A tryptophan sits at the heart of this site, next to a second tryptophan on the same helix, with arginines scattered around them. Our target is a putative MarR family transcriptional regulator from Pseudomonas resinovorans.

Here is its sequence: MRVDAMEIISAPKPGASKKSKTSSKTESKILKDVNWEQRLGFLMHDVSRLRRTVFDEFMKPLGVTRSQWWVLACVSRHDGMTQSDVANMLEIGKAALGSLIDRLEESELVVRGSDAVDRRVKRIYLSDKGKQLIRTMTAESNEMSERILEGLSQTERQQFVDLLSRVKQNLLHIKREMPALANDASDID

And here is our starting design, a 65-residue minibinder: MDKEELAQYLEEKAEEGDMTPVEKEALEFIIKLEEENGDSADLSEEQEIKLDGYLLAIMMIHYNS

A model of the two together, with the target as the first chain:
Amino acid sequence: MRVDAMEIISAPKPGASKKSKTSSKTESKILKDVNWEQRLGFLMHDVSRLRRTVFDEFMKPLGVTRSQWWVLACVSRHDGMTQSDVANMLEIGKAALGSLIDRLEESELVVRGSDAVDRRVKRIYLSDKGKQLIRTMTAESNEMSERILEGLSQTERQQFVDLLSRVKQNLLHIKREMPALANDASDID
Amino acid sequence: MDKEELAQYLEEKAEEGDMTPVEKEALEFIIKLEEENGDSADLSEEQEIKLDGYLLAIMMIHYNS
Repeated sequence: MRVDAMEIISAPKPGASKKSKTSSKTESKILKDVNWEQRLGFLMHDVSRLRRTVFDEFMKPLGVTRSQWWVLACVSRHDGMTQSDVANMLEIGKAALGSLIDRLEESELVVRGSDAVDRRVKRIYLSDKGKQLIRTMTAESNEMSERILEGLSQTERQQFVDLLSRVKQNLLHIKREMPALANDASDID
Repeated sequence: MDKEELAQYLEEKAEEGDMTPVEKEALEFIIKLEEENGDSADLSEEQEIKLDGYLLAIMMIHYNS
């Protein structure tokens, strides 16, 4: 049963390797009690990490790698872009992009075409199968989002968004007060 | 996330001064879309594919960070 480890008093790490541990009686004295802020920090990290893991599992059945998805996302926005321009936009080497395009073409997700003016220039187009895959990914993402939030009412979901937004604004405020981070980027406001 | 939610998110990011290049492109695309379509509820197939491409790219940024 996994609950026994989680029922240890709220200290996130037992001080087992410390002194004689003299036990729970000293928790308030040393102020090592897990407070809600520390527990929240652990939860936010875990939620973010697990969301990434779950996203990767949802992408697996679609049969493309993350790198291939970046290419597909780029071509869907900019159909017919030159292969060189795609490489520049994704900030990857031309050889690496060529390999990605080769695999996507083998899967019939993109099509190479010659430029009308310079036939040595290759332009990358999203195929009909590629268009359908992009739409399927959007539908899968919506399904994933619902499963992640299953059991939360609409009121709870709104409260969750509101609370996270408030924490985000506090973090942005703190960032603006730091000399190294209060650069040109913030003065536009 | 639908177009309106995406627009709201991107406008907040613009005010925060922390937009990626693809997020800037996405906001520009949405602004053009609203200017061109006005009150029209329907997007062309080309517009839908582009919107889905922006959503995918932004989700991938979120899940890589």

Every structure and binding effect we discuss is a computed estimate, still awaiting an experimental test.

The binder's third helix makes most of the contacts, laying Leu56, Met60 and Ile61 against the patch around the target's Trp69 and Trp70. Its first two helices reach the target through glutamates. We make each substitution in the best binder so far, which I'll call the template, and judge the variant against it.

We begin in the first helix, with glutamate 16 to aspartate. The predicted effect on the binder's hold? Neither tighter nor looser. The shorter acid keeps the salt bridge to the target's Lys168, the hydrogen bond to Gln169 and the contact with Leu172. Either length seems to serve, and we keep the glutamate.

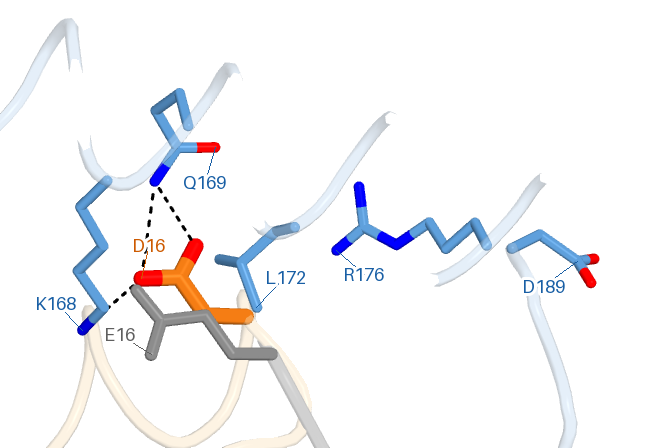
Glutamate 16 to aspartate near the target's Lys168, Gln169 and Leu172, with the old side chain gray, the new one orange and target residues blue. Throughout, dashed lines are the polar contacts of just the one model drawn; a bond that most other predictions lack is treated as absent in the text.

At the end of the third helix, the asparagine 64 to tyrosine variant is predicted to outperform the template. Asparagine only grazes the target. Tyrosine rests against its Arg52, Phe55, Asp56 and Arg66 and hydrogen-bonds to Asp56. A broad ring with a polar tip plausibly suits this mix of greasy and charged surface. This becomes our template.

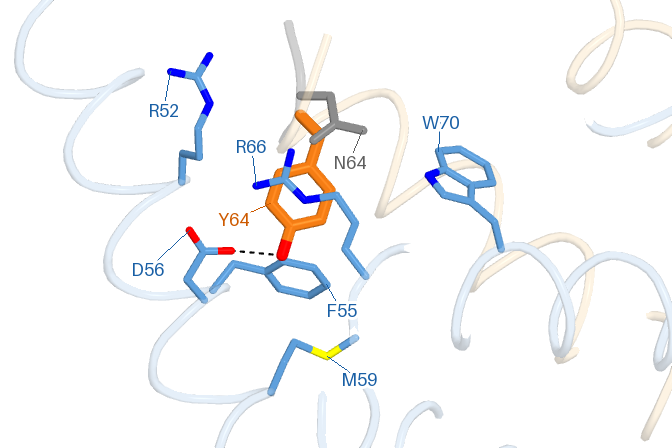
Asparagine 64 to tyrosine, among the target's Arg52, Phe55, Asp56 and Arg66.

With lysine 13 to aspartate and glycine 17 to tyrosine, the modelled binder holds less firmly. The new aspartate pairs with the target's Lys168, while the loop tyrosine finds no lasting partner. Meanwhile the binder's Glu16 loses Lys168, Gln169 and Leu172. That may be a poor trade, though either substitution could be responsible.

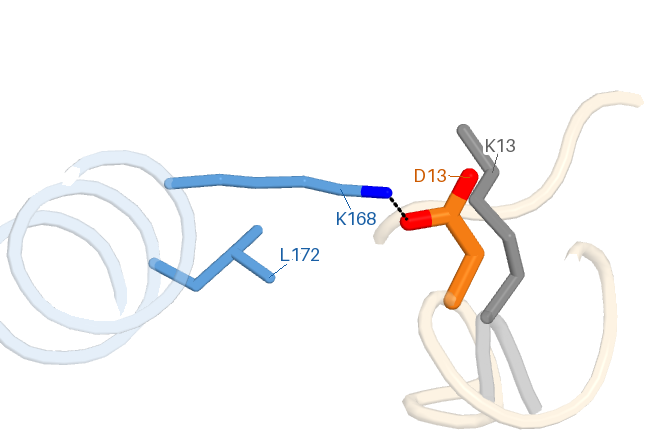
Lysine 13 to aspartate, beside the target's Lys168 and Leu172.

Back in the third helix, aspartate 52 to glutamate keeps predicted binding steady. Aspartate hardly reaches the target's Ile134, Arg135 and Thr138, whereas glutamate touches and hydrogen-bonds to Thr138. Salt bridges also appear nearby, yet these additions bring no clear benefit, and the template stands.

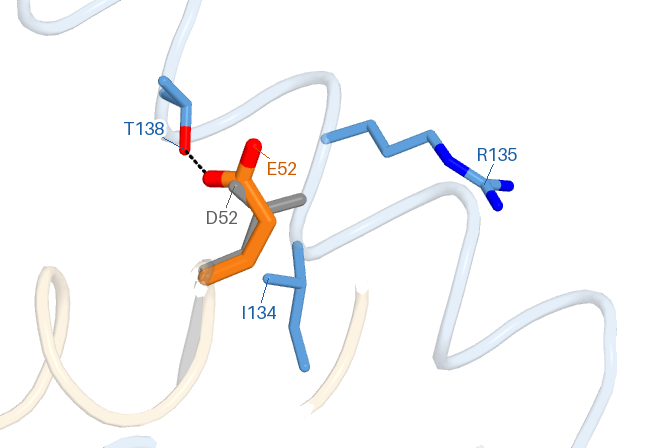
Aspartate 52 to glutamate, facing the target's Ile134, Arg135 and Thr138.

Now take lysine 13 to tyrosine with methionine 59 to histidine. The computed hold is looser. Position 13 merely brushes the target's Lys168, before and after. In the third helix, methionine lies against the target's Phe55, Met137 and Ser141, and histidine offers just a hydrogen bond to Ser141. Lost nonpolar packing is a likely cost, but the pair is not separated.

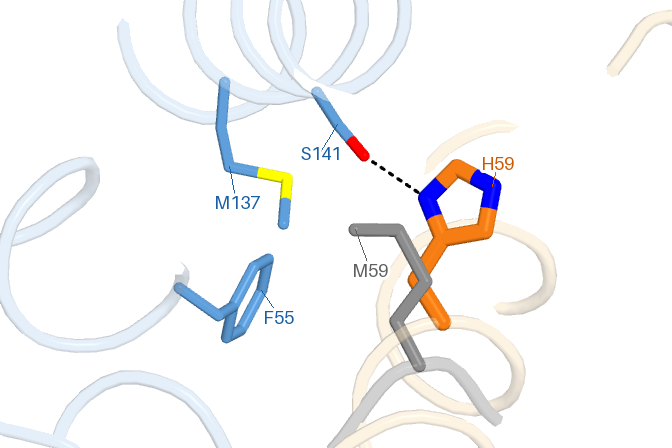
Methionine 59 to histidine, near the target's Phe55, Met137 and Ser141.

The glutamate 45 to lysine variant is expected to perform far worse than the template. This third-helix glutamate forms a salt bridge with the target's Arg135, and Lys131 lies nearby. With lysine, no reliable bound arrangement emerges, so we cannot read its contacts. Repulsion between positive charges is the natural inference.

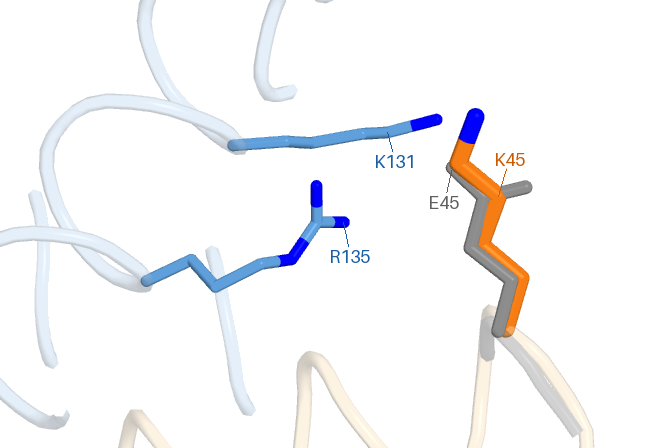
Glutamate 45 to lysine, overlaid on the template's pose near the target's Lys131 and Arg135.

With tyrosine 9 to phenylalanine and aspartate 52 to methionine, the binder is predicted to hold more firmly. Neither first-helix ring makes steady contact with the target. Methionine, though, settles against the target's Ile134, Arg135 and Thr138, which aspartate only skims. The same nearby salt bridges appear as with glutamate, so nonpolar packing may be the difference, although position 9 could contribute indirectly. We carry both substitutions forward.

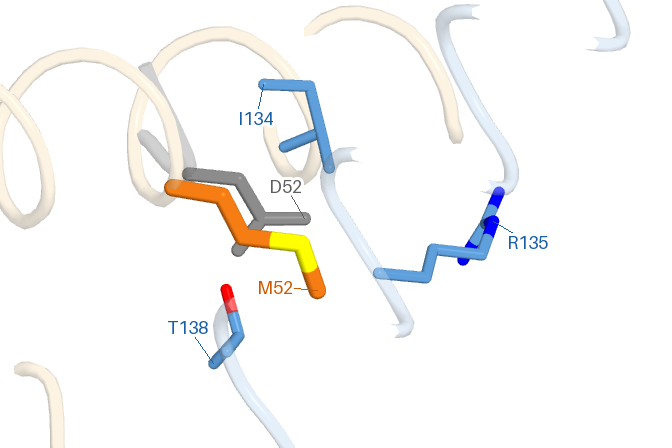
Aspartate 52 to methionine, alongside the target's Ile134, Arg135 and Thr138.

Next, glutamate 25 to aspartate with tyrosine 64 to arginine lowers predicted binding. In the second helix, the shorter acid gives up a hydrogen bond to the target's His78. Arginine loses the tyrosine's packing and its bond to the target's Asp56, and puts positive charge near Arg52 and Arg66. Either change could hurt.

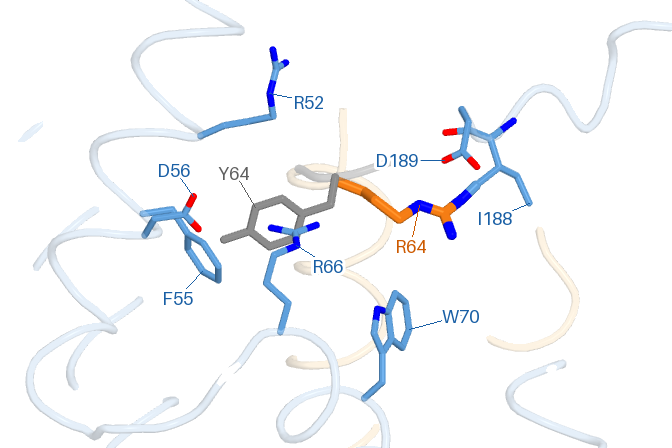
Tyrosine 64 to arginine, near the target's Arg52, Phe55, Asp56, Arg66 and Trp70.

What about leucine 56 to valine, midway along the third helix? The modelled hold is essentially unchanged. Valine lets go of the target's Trp69 but keeps Ala73 and Met137, and the binder's Met59 now touches Met137 too. That may compensate for the smaller side chain. Leucine stays.

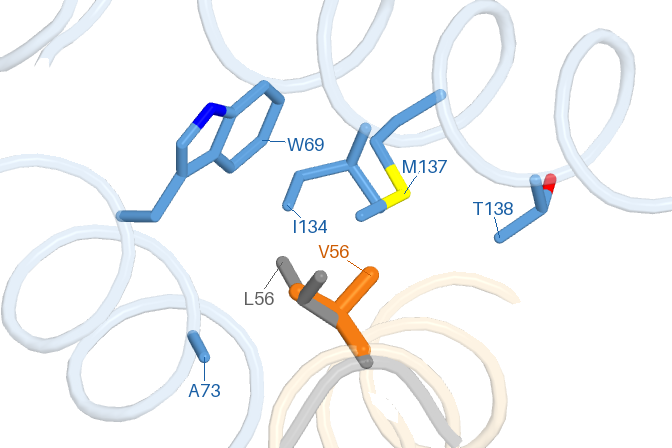
Leucine 56 to valine, by the target's Trp69, Ala73 and Met137.

Earlier in that helix, the isoleucine 49 to tyrosine variant performs on par with the template in prediction. Isoleucine leans on the target's Ser76 and Lys131. Tyrosine spreads across Lys131, Ile134 and Arg135, hydrogen-bonding to Arg135 and, through its backbone, to Ser76. But the binder's Glu45 loses its bridge to Arg135, perhaps offsetting the gain. We keep isoleucine.

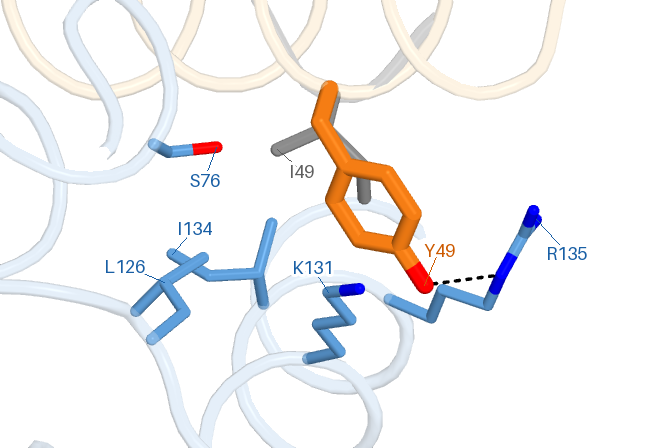
Isoleucine 49 to tyrosine, among the target's Ser76, Lys131, Ile134 and Arg135.

With lysine 50 to tyrosine and glycine 53 to aspartate, the expected hold is far weaker, and no trustworthy complex results. In the template's third helix, the lysine lies along the target's Arg77, and the glycine sits just off Ala73, Ser76 and Arg77. There may be no room for a side chain at 53, but the tyrosine could also be responsible.

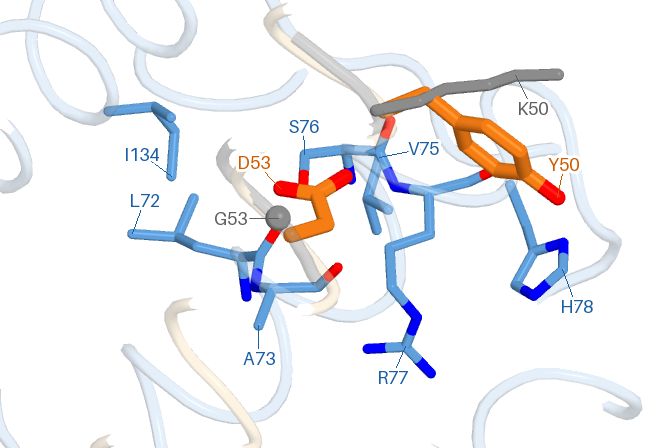
Lysine 50 to tyrosine and glycine 53 to aspartate, overlaid on the template's pose near the target's Ala73, Ser76 and Arg77.

Here lysine 50 to aspartate, together with tyrosine 64 to histidine, reduces computed binding. You might expect an acid to suit the target's Arg77, but aspartate scarcely reaches it. Histidine keeps the target's Phe55, Arg66 and the hydrogen bond to Asp56, while losing Arg52. Both side chains are shorter, and lost surface at either could matter.

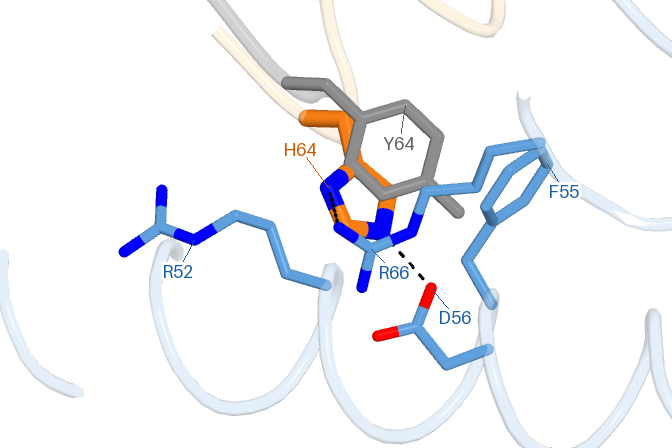
Tyrosine 64 to histidine, near the target's Arg52, Phe55, Asp56 and Arg66.

We return to position 49 for isoleucine 49 to threonine, and the predicted grip is looser. Threonine keeps the target's Ser76 but drops Lys131, and the bridge from the binder's Glu45 to Arg135 disappears. Tyrosine loses that bridge too, without a net penalty, which suggests that this position needs enough bulk to cover Lys131.

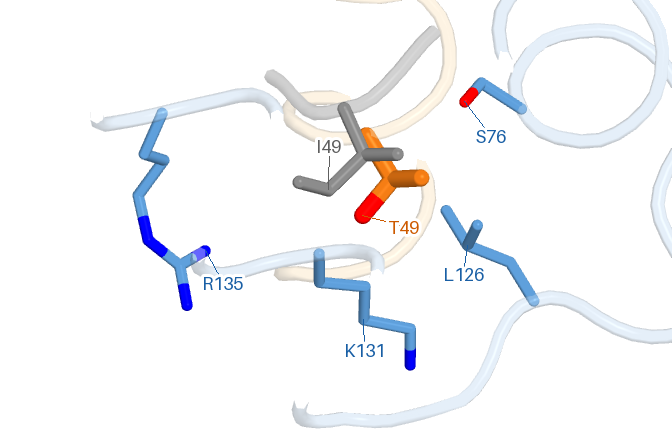
Isoleucine 49 to threonine, beside the target's Ser76, Lys131 and Arg135.

The variant combining lysine 13 to asparagine and lysine 50 to leucine is predicted to fall far below the template. Asparagine replaces a like-charge encounter with the target's Lys168 by a hydrogen bond, which sounds helpful. Yet the binder's Glu16 loses Lys168 and Gln169, and leucine makes only glancing contact with the target's Arg77. Both losses may count.

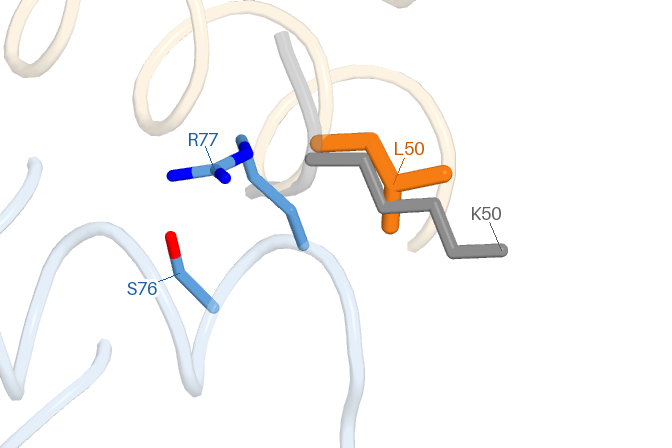
Lysine 50 to leucine, next to the target's Ser76 and Arg77.

With alanine 57 to glutamate and tyrosine 64 to glutamine, both in the third helix, the modelled binder holds far less firmly. Glutamate goes beyond alanine's faint contacts, touching the target's Trp70 and pairing with Arg77. Glutamine, however, abandons all the tyrosine's partners. Losing the ring probably matters, though an acid against tryptophan may carry its own cost.

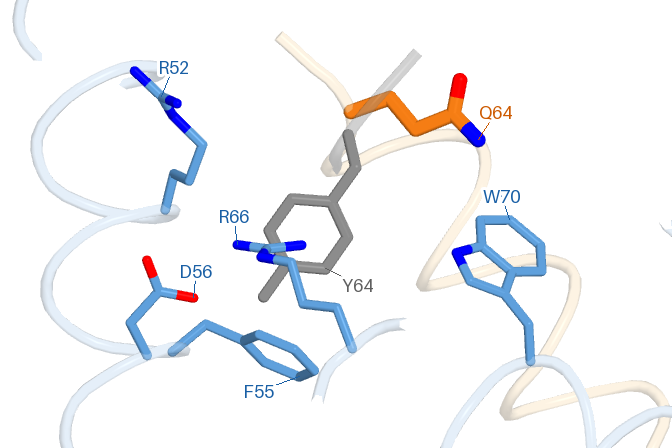
Tyrosine 64 to glutamine, near the target's Arg52, Phe55, Asp56, Arg66 and Trp70.

In the same helix, methionine 60 to tryptophan with tyrosine 63 to isoleucine raises predicted binding. Tryptophan keeps methionine's contacts with the target's Trp69 and Trp70 and adds a hydrogen bond to the backbone of Arg66. Isoleucine gives up the target's Met144 and a hydrogen bond to Arg51, but still lies against Arg51 and Phe55 and gains Arg52 and Trp69. The binder's Tyr64 also shifts from Phe55 to Trp69. A snugger fit around Trp69 may explain the gain, which belongs to the pair, and we keep both.

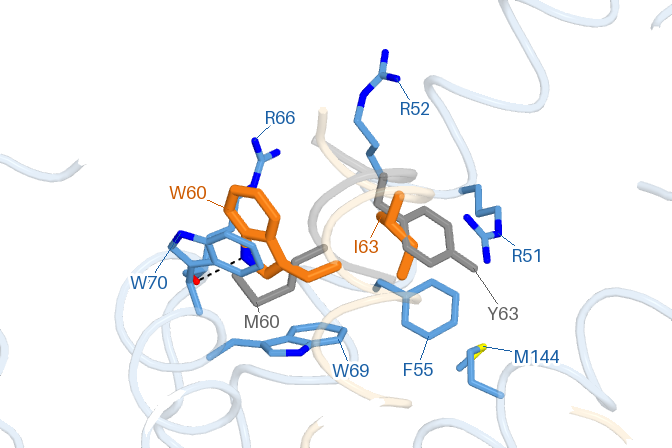
Methionine 60 to tryptophan and tyrosine 63 to isoleucine, around the target's Arg51, Phe55, Arg66, Trp69 and Trp70.

That variant is our best overall, predicted to bind far better than the start, with a confidently modelled interface. It carries Phe9, Met52, Trp60, Ile63 and Tyr64.

Its sequence is: MDKEELAQFLEEKAEEGDMTPVEKEALEFIIKLEEENGDSADLSEEQEIKLMGYLLAIMWIHIYS

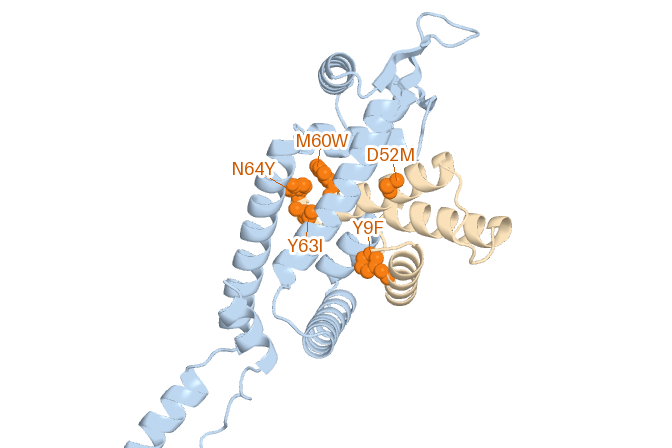
The final complex, with the target pale blue, the binder pale orange and side chains that differ from the start as orange spheres.

So what does this target want? The predictions favor a third helix that covers the target's Phe55, Trp69 and Trp70 with nonpolar side chains: leucine or valine at binder position 56, methionine at 59, isoleucine at 61, and tryptophan at 60 paired with isoleucine at 63. Tyrosine at 64, combining a ring with a hydrogen bond, is the one gain we can assign to a single substitution. Farther back, they favor bulk at 49 and methionine at 52, the latter tested only alongside Phe9.

Around that core, they favor acids facing the target's basic residues: Glu45 toward Lys131 and Arg135, Glu25 toward Arg77 and His78, and either acid at 16 toward Lys168.

They argue against a positive charge at 45 and a small polar residue at 49. More tentatively, since the evidence comes from paired substitutions, they discourage replacing Lys50, Gly53 or Tyr64, and making changes near Glu16 that win one polar contact while displacing those it already has.